A tryptophan sits just ahead of the catalytic cysteine pair in thioredoxin from the beetle Callosobruchus maculatus, and the loops and helices around it form the site for this nanobody. Nothing here has been measured: every structure is computed, and every statement about binding is inferred from those models.

Target sequence: MVTPVKGKEELESHLRSAGKKLVVVEFYASWCHTCQKMGQKFEEVKNEFPDVIFLKVDVDENVELSQEYEITNMPTYILFKRNEVVGSFTGNKVETLSKLITQKLLGQN

Starting nanobody: QVQLQESGGGLVQAGGSLRLSCTVSGRTFDAFSMGWFRQAAGKGREFVAAMNSDDDTFYHTDSVKGRFTISKDSAKNTMYLQMNSLKPEDTAVYYCAHVLFDGDDPESVGVLNWGQGTQVTVSS

A model of the two together, with the target as the first chain:
């Protein structure tokens, strides 16, 4: 359901093809229990926002991306609009993520 | 890519002190969480201590916390592990690492990449 991304070039391709759509990228690891708990909820958020592009990045397979976006705690969600970071969220509360997505869709920062 | 280089290992007698250094290149150190792990002969790598990007520090056990101190010098892009009251069981290869945390749990620490390691040998 949520599209996995492997490597910087694939991420950049998704960002370019997104146009004006909001892109939400989850950084996660298989060893991360908080990420496991959030995984199903993240799929449900995807269904709530059909006009938003949702991607996921396994940090163990994407060291360079994880370093570029300065990931420190997982899961981390980075939001992009027009190829630029417009927000981020680290944590385990799906409601906070949904509120952030809503804010960025409405143009509120 | 971030490069990590340890130094400062060596031979020291029990009860002595040693300071390890880890120099970070490729990106600014302050943007990362960093840590120290160690590996004794025939054992797996064991978490020792970490420092997040907000300078909070985390130690594996109270015994390490009482003897070891993690610190940094942001101007030199260098992390340190000051090791005091060394014991023979501290003998290991010490690795610095770029670390990640599971949520806010400092006990659940993963590693994005490792340094080359520096040997610490504590004789009785």
């Amino acid at each position: 359901m949520v599209t996995p991304v492997k490597g910087k070039e694939e991420l950049e391709s998704h960002l370019r093809s997104a146009g004006k759509k909001l892109v939400v990228v989850e950084f996660y690891a298989s060893w991360c229990h908080t990420c496991q708990k959030m995984g199903q909820k993240f799929e449900e958020v995807k269904n709530e926002f059909p006009d938003v592009i949702f991607l996921k990045v396994d940090v163990d397979e994407n060291v360079e991306l994880s370093q570029e976006y300065e990931i420190t705690n997982m899961p981390t969600y980075i939001l992009f609009k027009r190829n630029e970071v417009v927000g981020s969220f680290t944590g385990n509360k799906v409601e906070t993520l949904s509120k952030l997505i809503t804010q960025k869709l409405l143009g509120q920062n | 890519q971030v490069q990590l280089q340890e130094s400062g290992g060596g031979l020291v007698q029990a009860g002595g002190s040693l300071r390890l250094s880890c120099t970070v290149s490729g990106r600014t150190f302050d943007a990362f969480s960093m840590g120290w792990f160690r590996q004794a002969a025939g054992k797996g790598r064991e978490f020792v201590a970490a420092m997040n990007s907000d300078d909070d520090t985390f130690y594996h056990t109270d015994s390490v916390k009482g003897r070891f101190t993690i610190s940094k010098d942001s101007a030199k892009n260098t992390m340190y592990l000051q090791m005091n009251s060394l014991k023979p069981e501290d003998t290991a290869v010490y690795y610095c690492a770029h670390v990640l945390f599971d949520g806010d749990d400092p006990e659940s620490v993963g590693v994005l990449n490792w340094g080359q390691g520096t040997q610490v040998t504590v004789s009785s």

Residues are numbered sequentially along each chain, not by an antibody scheme. Each candidate is made from the best design so far, the incumbent, and compared with it.

Problem: What happens when the starting nanobody takes F101L, G103V and L112Y together in its CDR3 loop?

Solution: The candidate is predicted to bind better and becomes the incumbent. L101 keeps the backbone hydrogen bonds that phenylalanine makes with target T72 and M74. V103 keeps glycine's backbone bond to target M74 and adds packing against T34, M74 and G91. Where L112 lies against target V59, V63 and S66, Y112 covers V63, S66 and Q67 and hydrogen-bonds to the backbone of I71. Binder V2, A31 and H98 lose some packing, while D102 and D104 gain some. The new contacts plausibly help, but no single edit can take the credit.

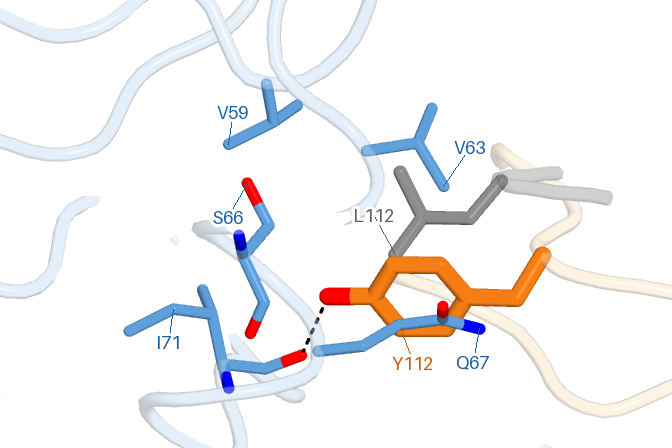
L112Y is shown with the old side chain in gray, the new one in orange, and target V59, V63, S66, Q67 and I71 in blue. Throughout, dashed lines are the polar contacts of just the one model drawn; the text counts only contacts that most of the models share.

Problem: How does Y112F, in CDR3, affect the design?

Solution: Predicted affinity falls sharply, and the incumbent stays. The candidate cannot be placed reliably on the target. Phenylalanine keeps the ring but lacks the hydroxyl that can bond to the backbone of target I71, which suggests that this spot needs a hydrogen-bonding group.

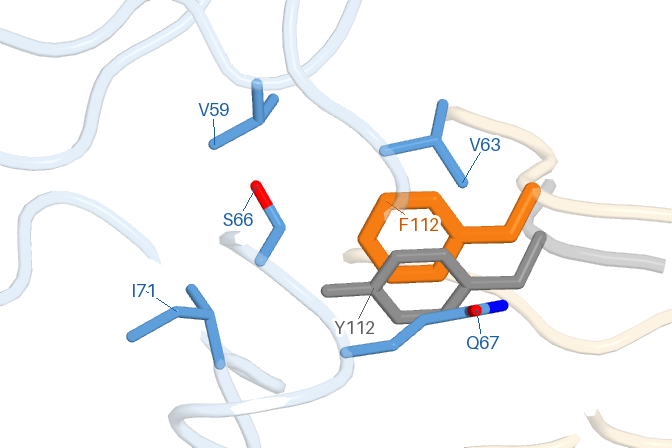
Y112F is shown beside target V59, V63, S66, Q67 and I71.

Problem: What does L100Y do in CDR3?

Solution: The edit is predicted to be advantageous and is carried forward. Leucine rests against target W31, V59, I71, T72 and M74. Tyrosine keeps all of these except I71, and also reaches target D60, touching it and forming a hydrogen bond. A ring tipped with a hydroxyl seems well suited to a hydrophobic patch with an acid at its edge. Nearby, binder Y112 gains contact with target V59, while binder D104 loses its packing against T34 and N92.

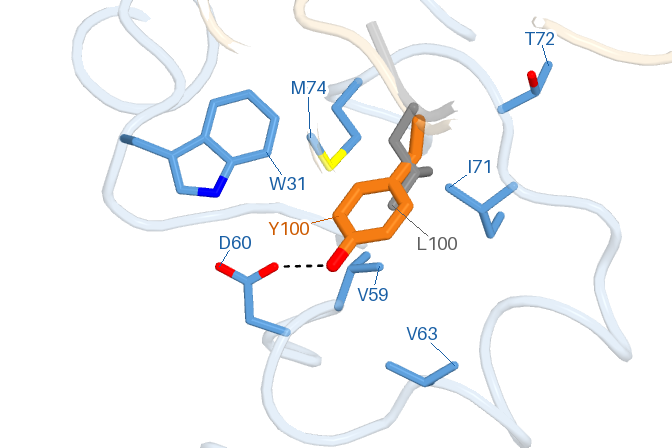
L100Y is shown among target W31, V59, D60, I71, T72 and M74.

Problem: How does a candidate with S108E in CDR3 compare?

Solution: It is predicted to bind far worse, so serine stays. Both side chains lie against target W31, and the contacts do not explain the difference. One possibility is that a larger, charged group is costly beside the tryptophan ring.

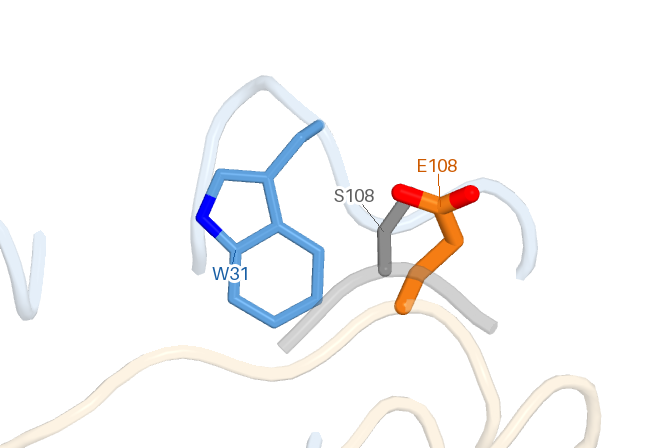
S108E is shown next to target W31.

Problem: What follows from combining F32S in CDR1 with L101V and D102R in CDR3?

Solution: The combination is predicted to be severely damaging and is dropped. No dependable binding pose emerges. In the incumbent, F32 only grazes target T72, and L101 bonds through its backbone. D102 nestles against target C32 and T34, hydrogen-bonding to the T34 side chain and the backbone of H33 and T34. Aspartate suits the exposed amide groups at the start of a helix, and arginine would be a poor substitute. That makes D102R a suspect, though the edits are not separated.

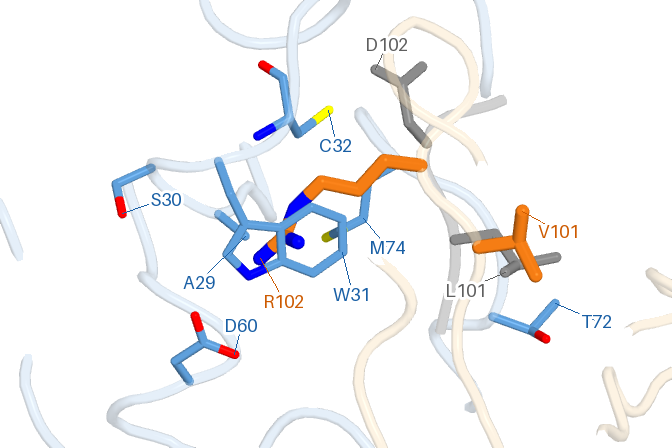
D102R and L101V are laid onto the earlier design's pose, near target W31, C32, D60, T72 and M74.

Problem: What is the effect of L101H in CDR3?

Solution: Predicted affinity rises, giving a new incumbent. Histidine makes the same backbone hydrogen bonds to target T72 and M74 as leucine and phenylalanine before it, so its own contacts do not account for the gain. The benefit may be indirect: binder V103 regains target G91, and binder D104 packs against and hydrogen-bonds to target T34, although binder Y100 loses its packing against D60.

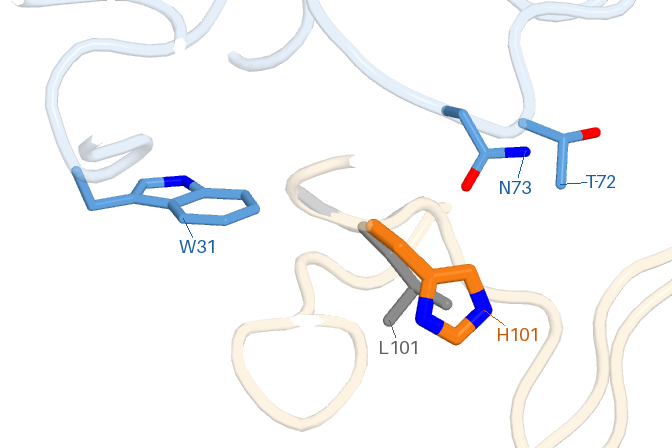
L101H is shown with target W31, T72 and N73.

Problem: How does the nanobody respond to D54S in CDR2?

Solution: The edit is predicted to be tolerated, with no clear gain, and is not kept. Aspartate has no consistent contact with the target, and serine merely brushes target N73, while binder V103 loses touch with G91. This position appears peripheral.

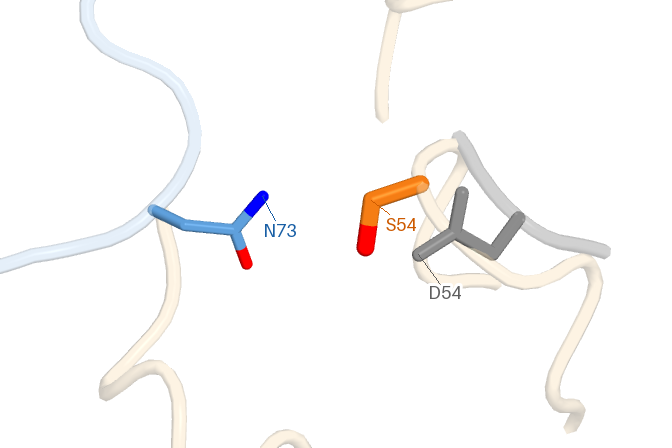
D54S is shown near target N73, with the old binder laid onto the new pose.

Problem: What comes of pairing A31H in CDR1 with S53W in CDR2?

Solution: This candidate is predicted to bind better, and both edits join the incumbent. A31 only skims target T72, whereas H31 makes a backbone hydrogen bond to target E70. Binder D30 gains a similar bond, and binder F29 settles against target Q67 and E70, while the salt bridge from binder R27 to E70 disappears. Position 53 has no steady contact as either serine or tryptophan. A resettled CDR1 is a plausible explanation, but neither edit is tested alone.

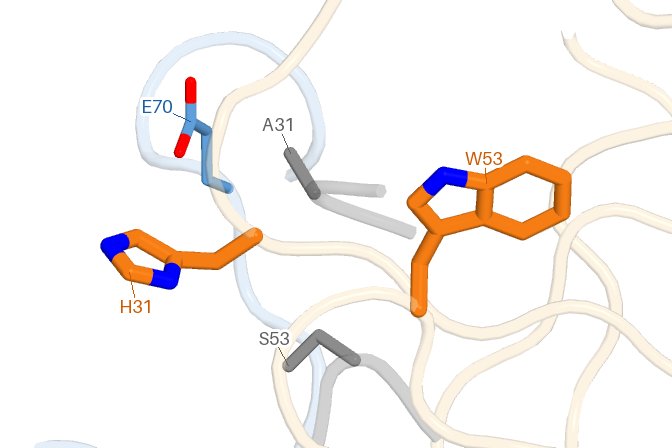
A31H and S53W are shown with target E70.

Problem: Where does V103S, in CDR3, leave the design?

Solution: Predicted affinity is about level, and valine remains. Serine gives up valine's packing against target T34, N73, M74, T90 and G91, but keeps the backbone bond to M74 and adds a side-chain hydrogen bond to that residue's backbone. Binder D104 also gains a backbone bond to target T34. The polar gains may offset the lost packing.

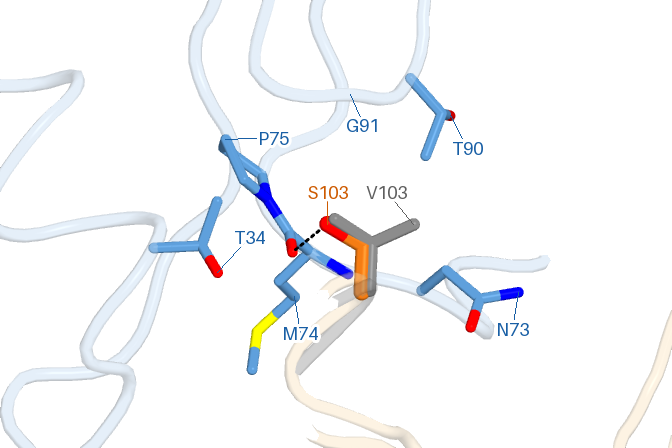
V103S is shown among target T34, N73, M74, P75, T90 and G91.

Problem: How do R27L and F32N in CDR1 fare alongside G110A in CDR3?

Solution: Together they are predicted to bind much worse, and none is adopted. The candidate has no trustworthy pose. In the incumbent, binder R27, F32 and G110 make only glancing contact with target E68, T72 and W31, respectively, so lost contacts explain little. A change in loop shape is possible, since glycine allows unusual backbone angles and phenylalanine can brace neighbouring loops.

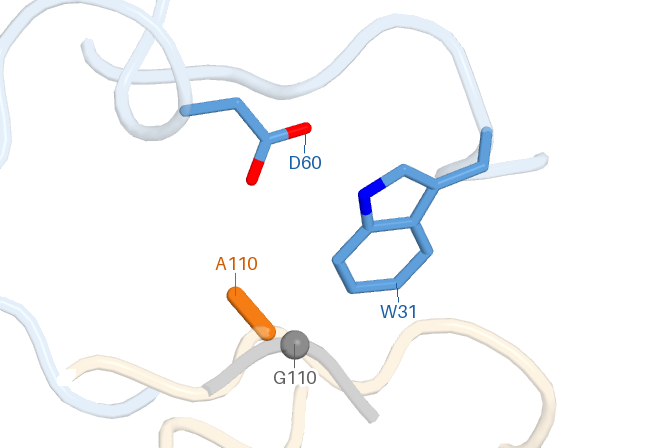
G110A is laid onto the earlier design's pose, beside target W31 and D60.

Problem: What does Y100S in CDR3 mean for the interface?

Solution: The edit is predicted to be highly damaging, so tyrosine stays. The modelled complex loses any well-defined arrangement. Serine has a hydroxyl, but is probably too short to reach target D60 or fill the space among W31, V59, T72 and M74. Since leucine also supports a pose here, hydrophobic bulk seems to be the basic need, with the hydrogen bond a bonus.

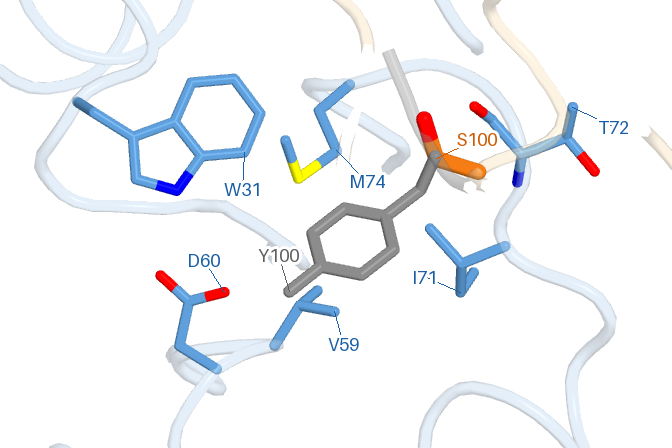
Y100S is laid onto the earlier design's pose, among target W31, V59, D60, I71, T72 and M74.

Problem: What changes with V103L in CDR3?

Solution: Leucine is predicted to be tolerated without improving on the incumbent, which stands. It keeps the backbone bond to target M74 and the packing against N73 and G91, but loses the packing against T34, M74 and T90. Binder D104 again gains a backbone bond to target T34. With valine, serine and leucine faring alike, their shared backbone bond may matter more than the side chain.

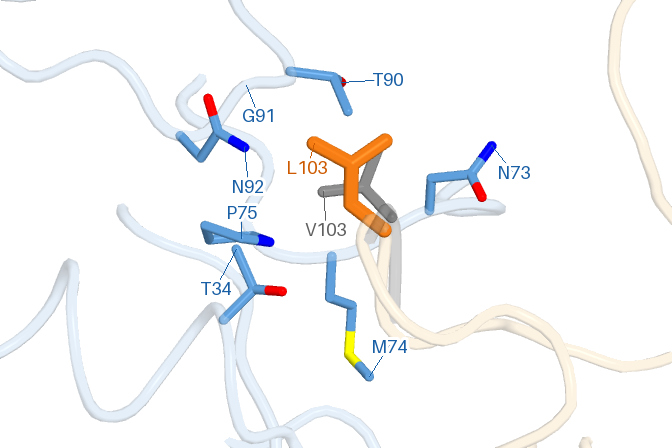
V103L is shown with target T34, N73, M74, T90, G91 and N92.

Problem: What does R27L in CDR1 do by itself?

Solution: Predicted affinity is essentially unchanged, and arginine is retained. R27 just reaches target E68, and leucine has no lasting contact. Binder H31 loses its bond to target E70, but binder D30 no longer sits close to that like charge, and binder N113 gains a bond to target Q67. The earlier setback with R27L therefore more likely involves F32N, G110A or both.

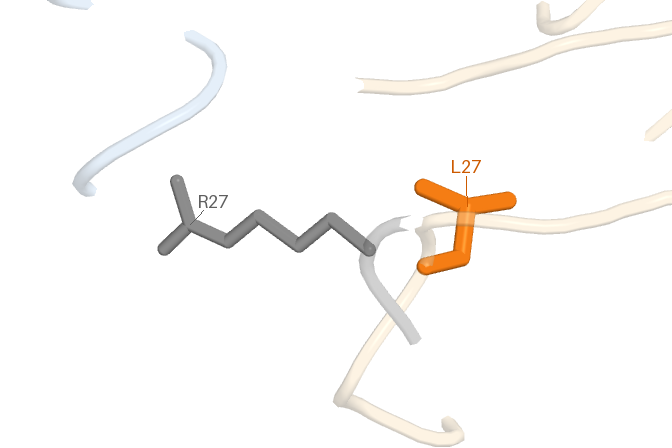
R27L is shown with the old binder laid onto the new pose, and no target residue is near enough to be drawn.

Problem: How does Y112N in CDR3 turn out?

Solution: The candidate is predicted to bind worse and is set aside. Asparagine hydrogen-bonds to target S66 and Q67 and still rests against Q67, but loses tyrosine's packing against V59, V63 and S66 and its bond to I71. Binder H98 also loses its bond to target Q67. The penalty is milder than with phenylalanine, which suggests that polar contacts can partly sustain this position, while tyrosine supplies both bonding and packing.

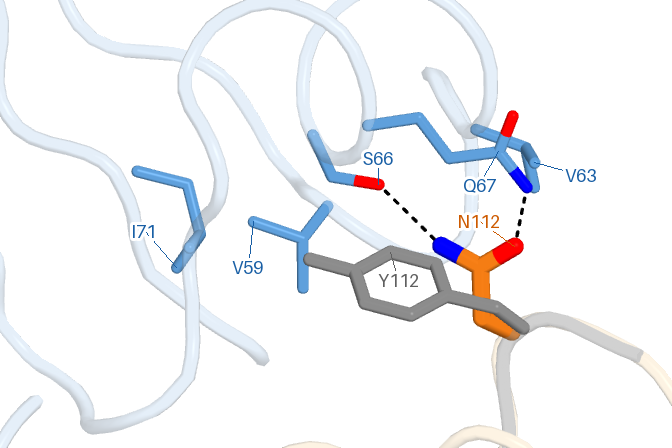
Y112N is shown against target V59, V63, S66, Q67 and I71.

Problem: What results from G110L in CDR3?

Solution: Predicted affinity falls steeply, and glycine stays. No convincing pose is found. Glycine makes only faint contact with target W31, so its value probably lies in its small size or backbone freedom. Leucine could crowd the tryptophan or distort the loop.

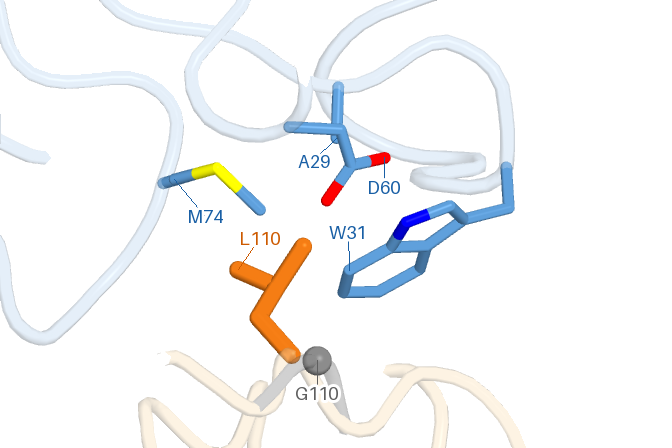
G110L is laid onto the earlier design's pose, near target A29, W31, D60 and M74.

Problem: What happens with F32Y in CDR1 plus D102N and G110S in CDR3?

Solution: The set is predicted to be strongly damaging, leaving the incumbent in place. The candidate's position on the target is uncertain. D102N removes the charge facing the backbone of target H33 and T34, G110S adds a side chain near target W31, and F32Y enlarges a residue that hardly meets target T72. Each edit looks modest, and their effects cannot be told apart.

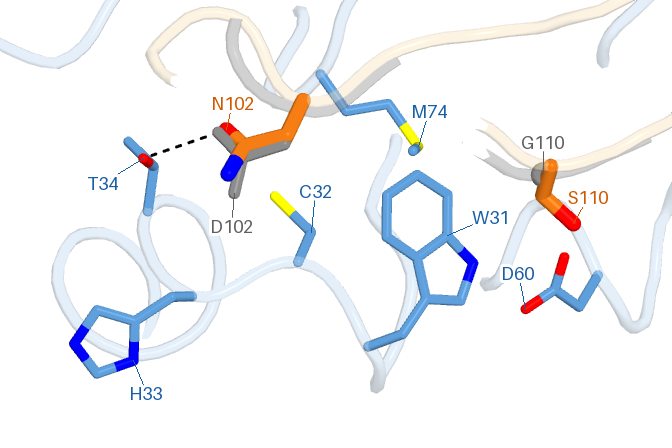
D102N and G110S are shown with target W31, C32, H33, T34, D60 and M74.

The best design overall carries A31H, S53W, L100Y, F101H, G103V and L112Y relative to the start. It is predicted to bind far better than the starting nanobody, and its interface is modelled with confidence.

Final nanobody: QVQLQESGGGLVQAGGSLRLSCTVSGRTFDHFSMGWFRQAAGKGREFVAAMNWDDDTFYHTDSVKGRFTISKDSAKNTMYLQMNSLKPEDTAVYYCAHVYHDVDDPESVGVYNWGQGTQVTVSS

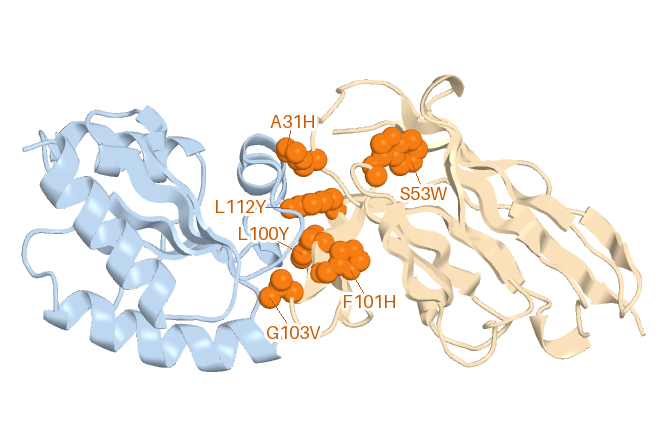
The whole final complex is shown with the target in pale blue, the binder in pale orange, and side chains that differ from the start as orange spheres.

Against this target, the predictions favor an interface carried by CDR3. They favor tyrosine at binder position 100, covering the patch around target W31, V59 and M74 while bonding to D60. They also favor tyrosine at 112, lying along target V63, S66 and Q67 while bonding to the I71 backbone. Binder positions 101 and 103 pair with the target backbone at T72 and M74. Histidine does best of the residues tried at 101, while valine, serine and leucine all serve at 103. Binder D102 appears well matched to the helix start at target H33 and T34, although it is never edited alone, and CDR1 adds support at target Q67 and E70.

The predictions argue against serine at binder position 100, phenylalanine or asparagine at 112, glutamate at 108 and leucine at 110. Smaller replacements for G110, and any for F32 or D102, appear only in combinations predicted to be damaging, so keeping those binder residues is the cautious choice.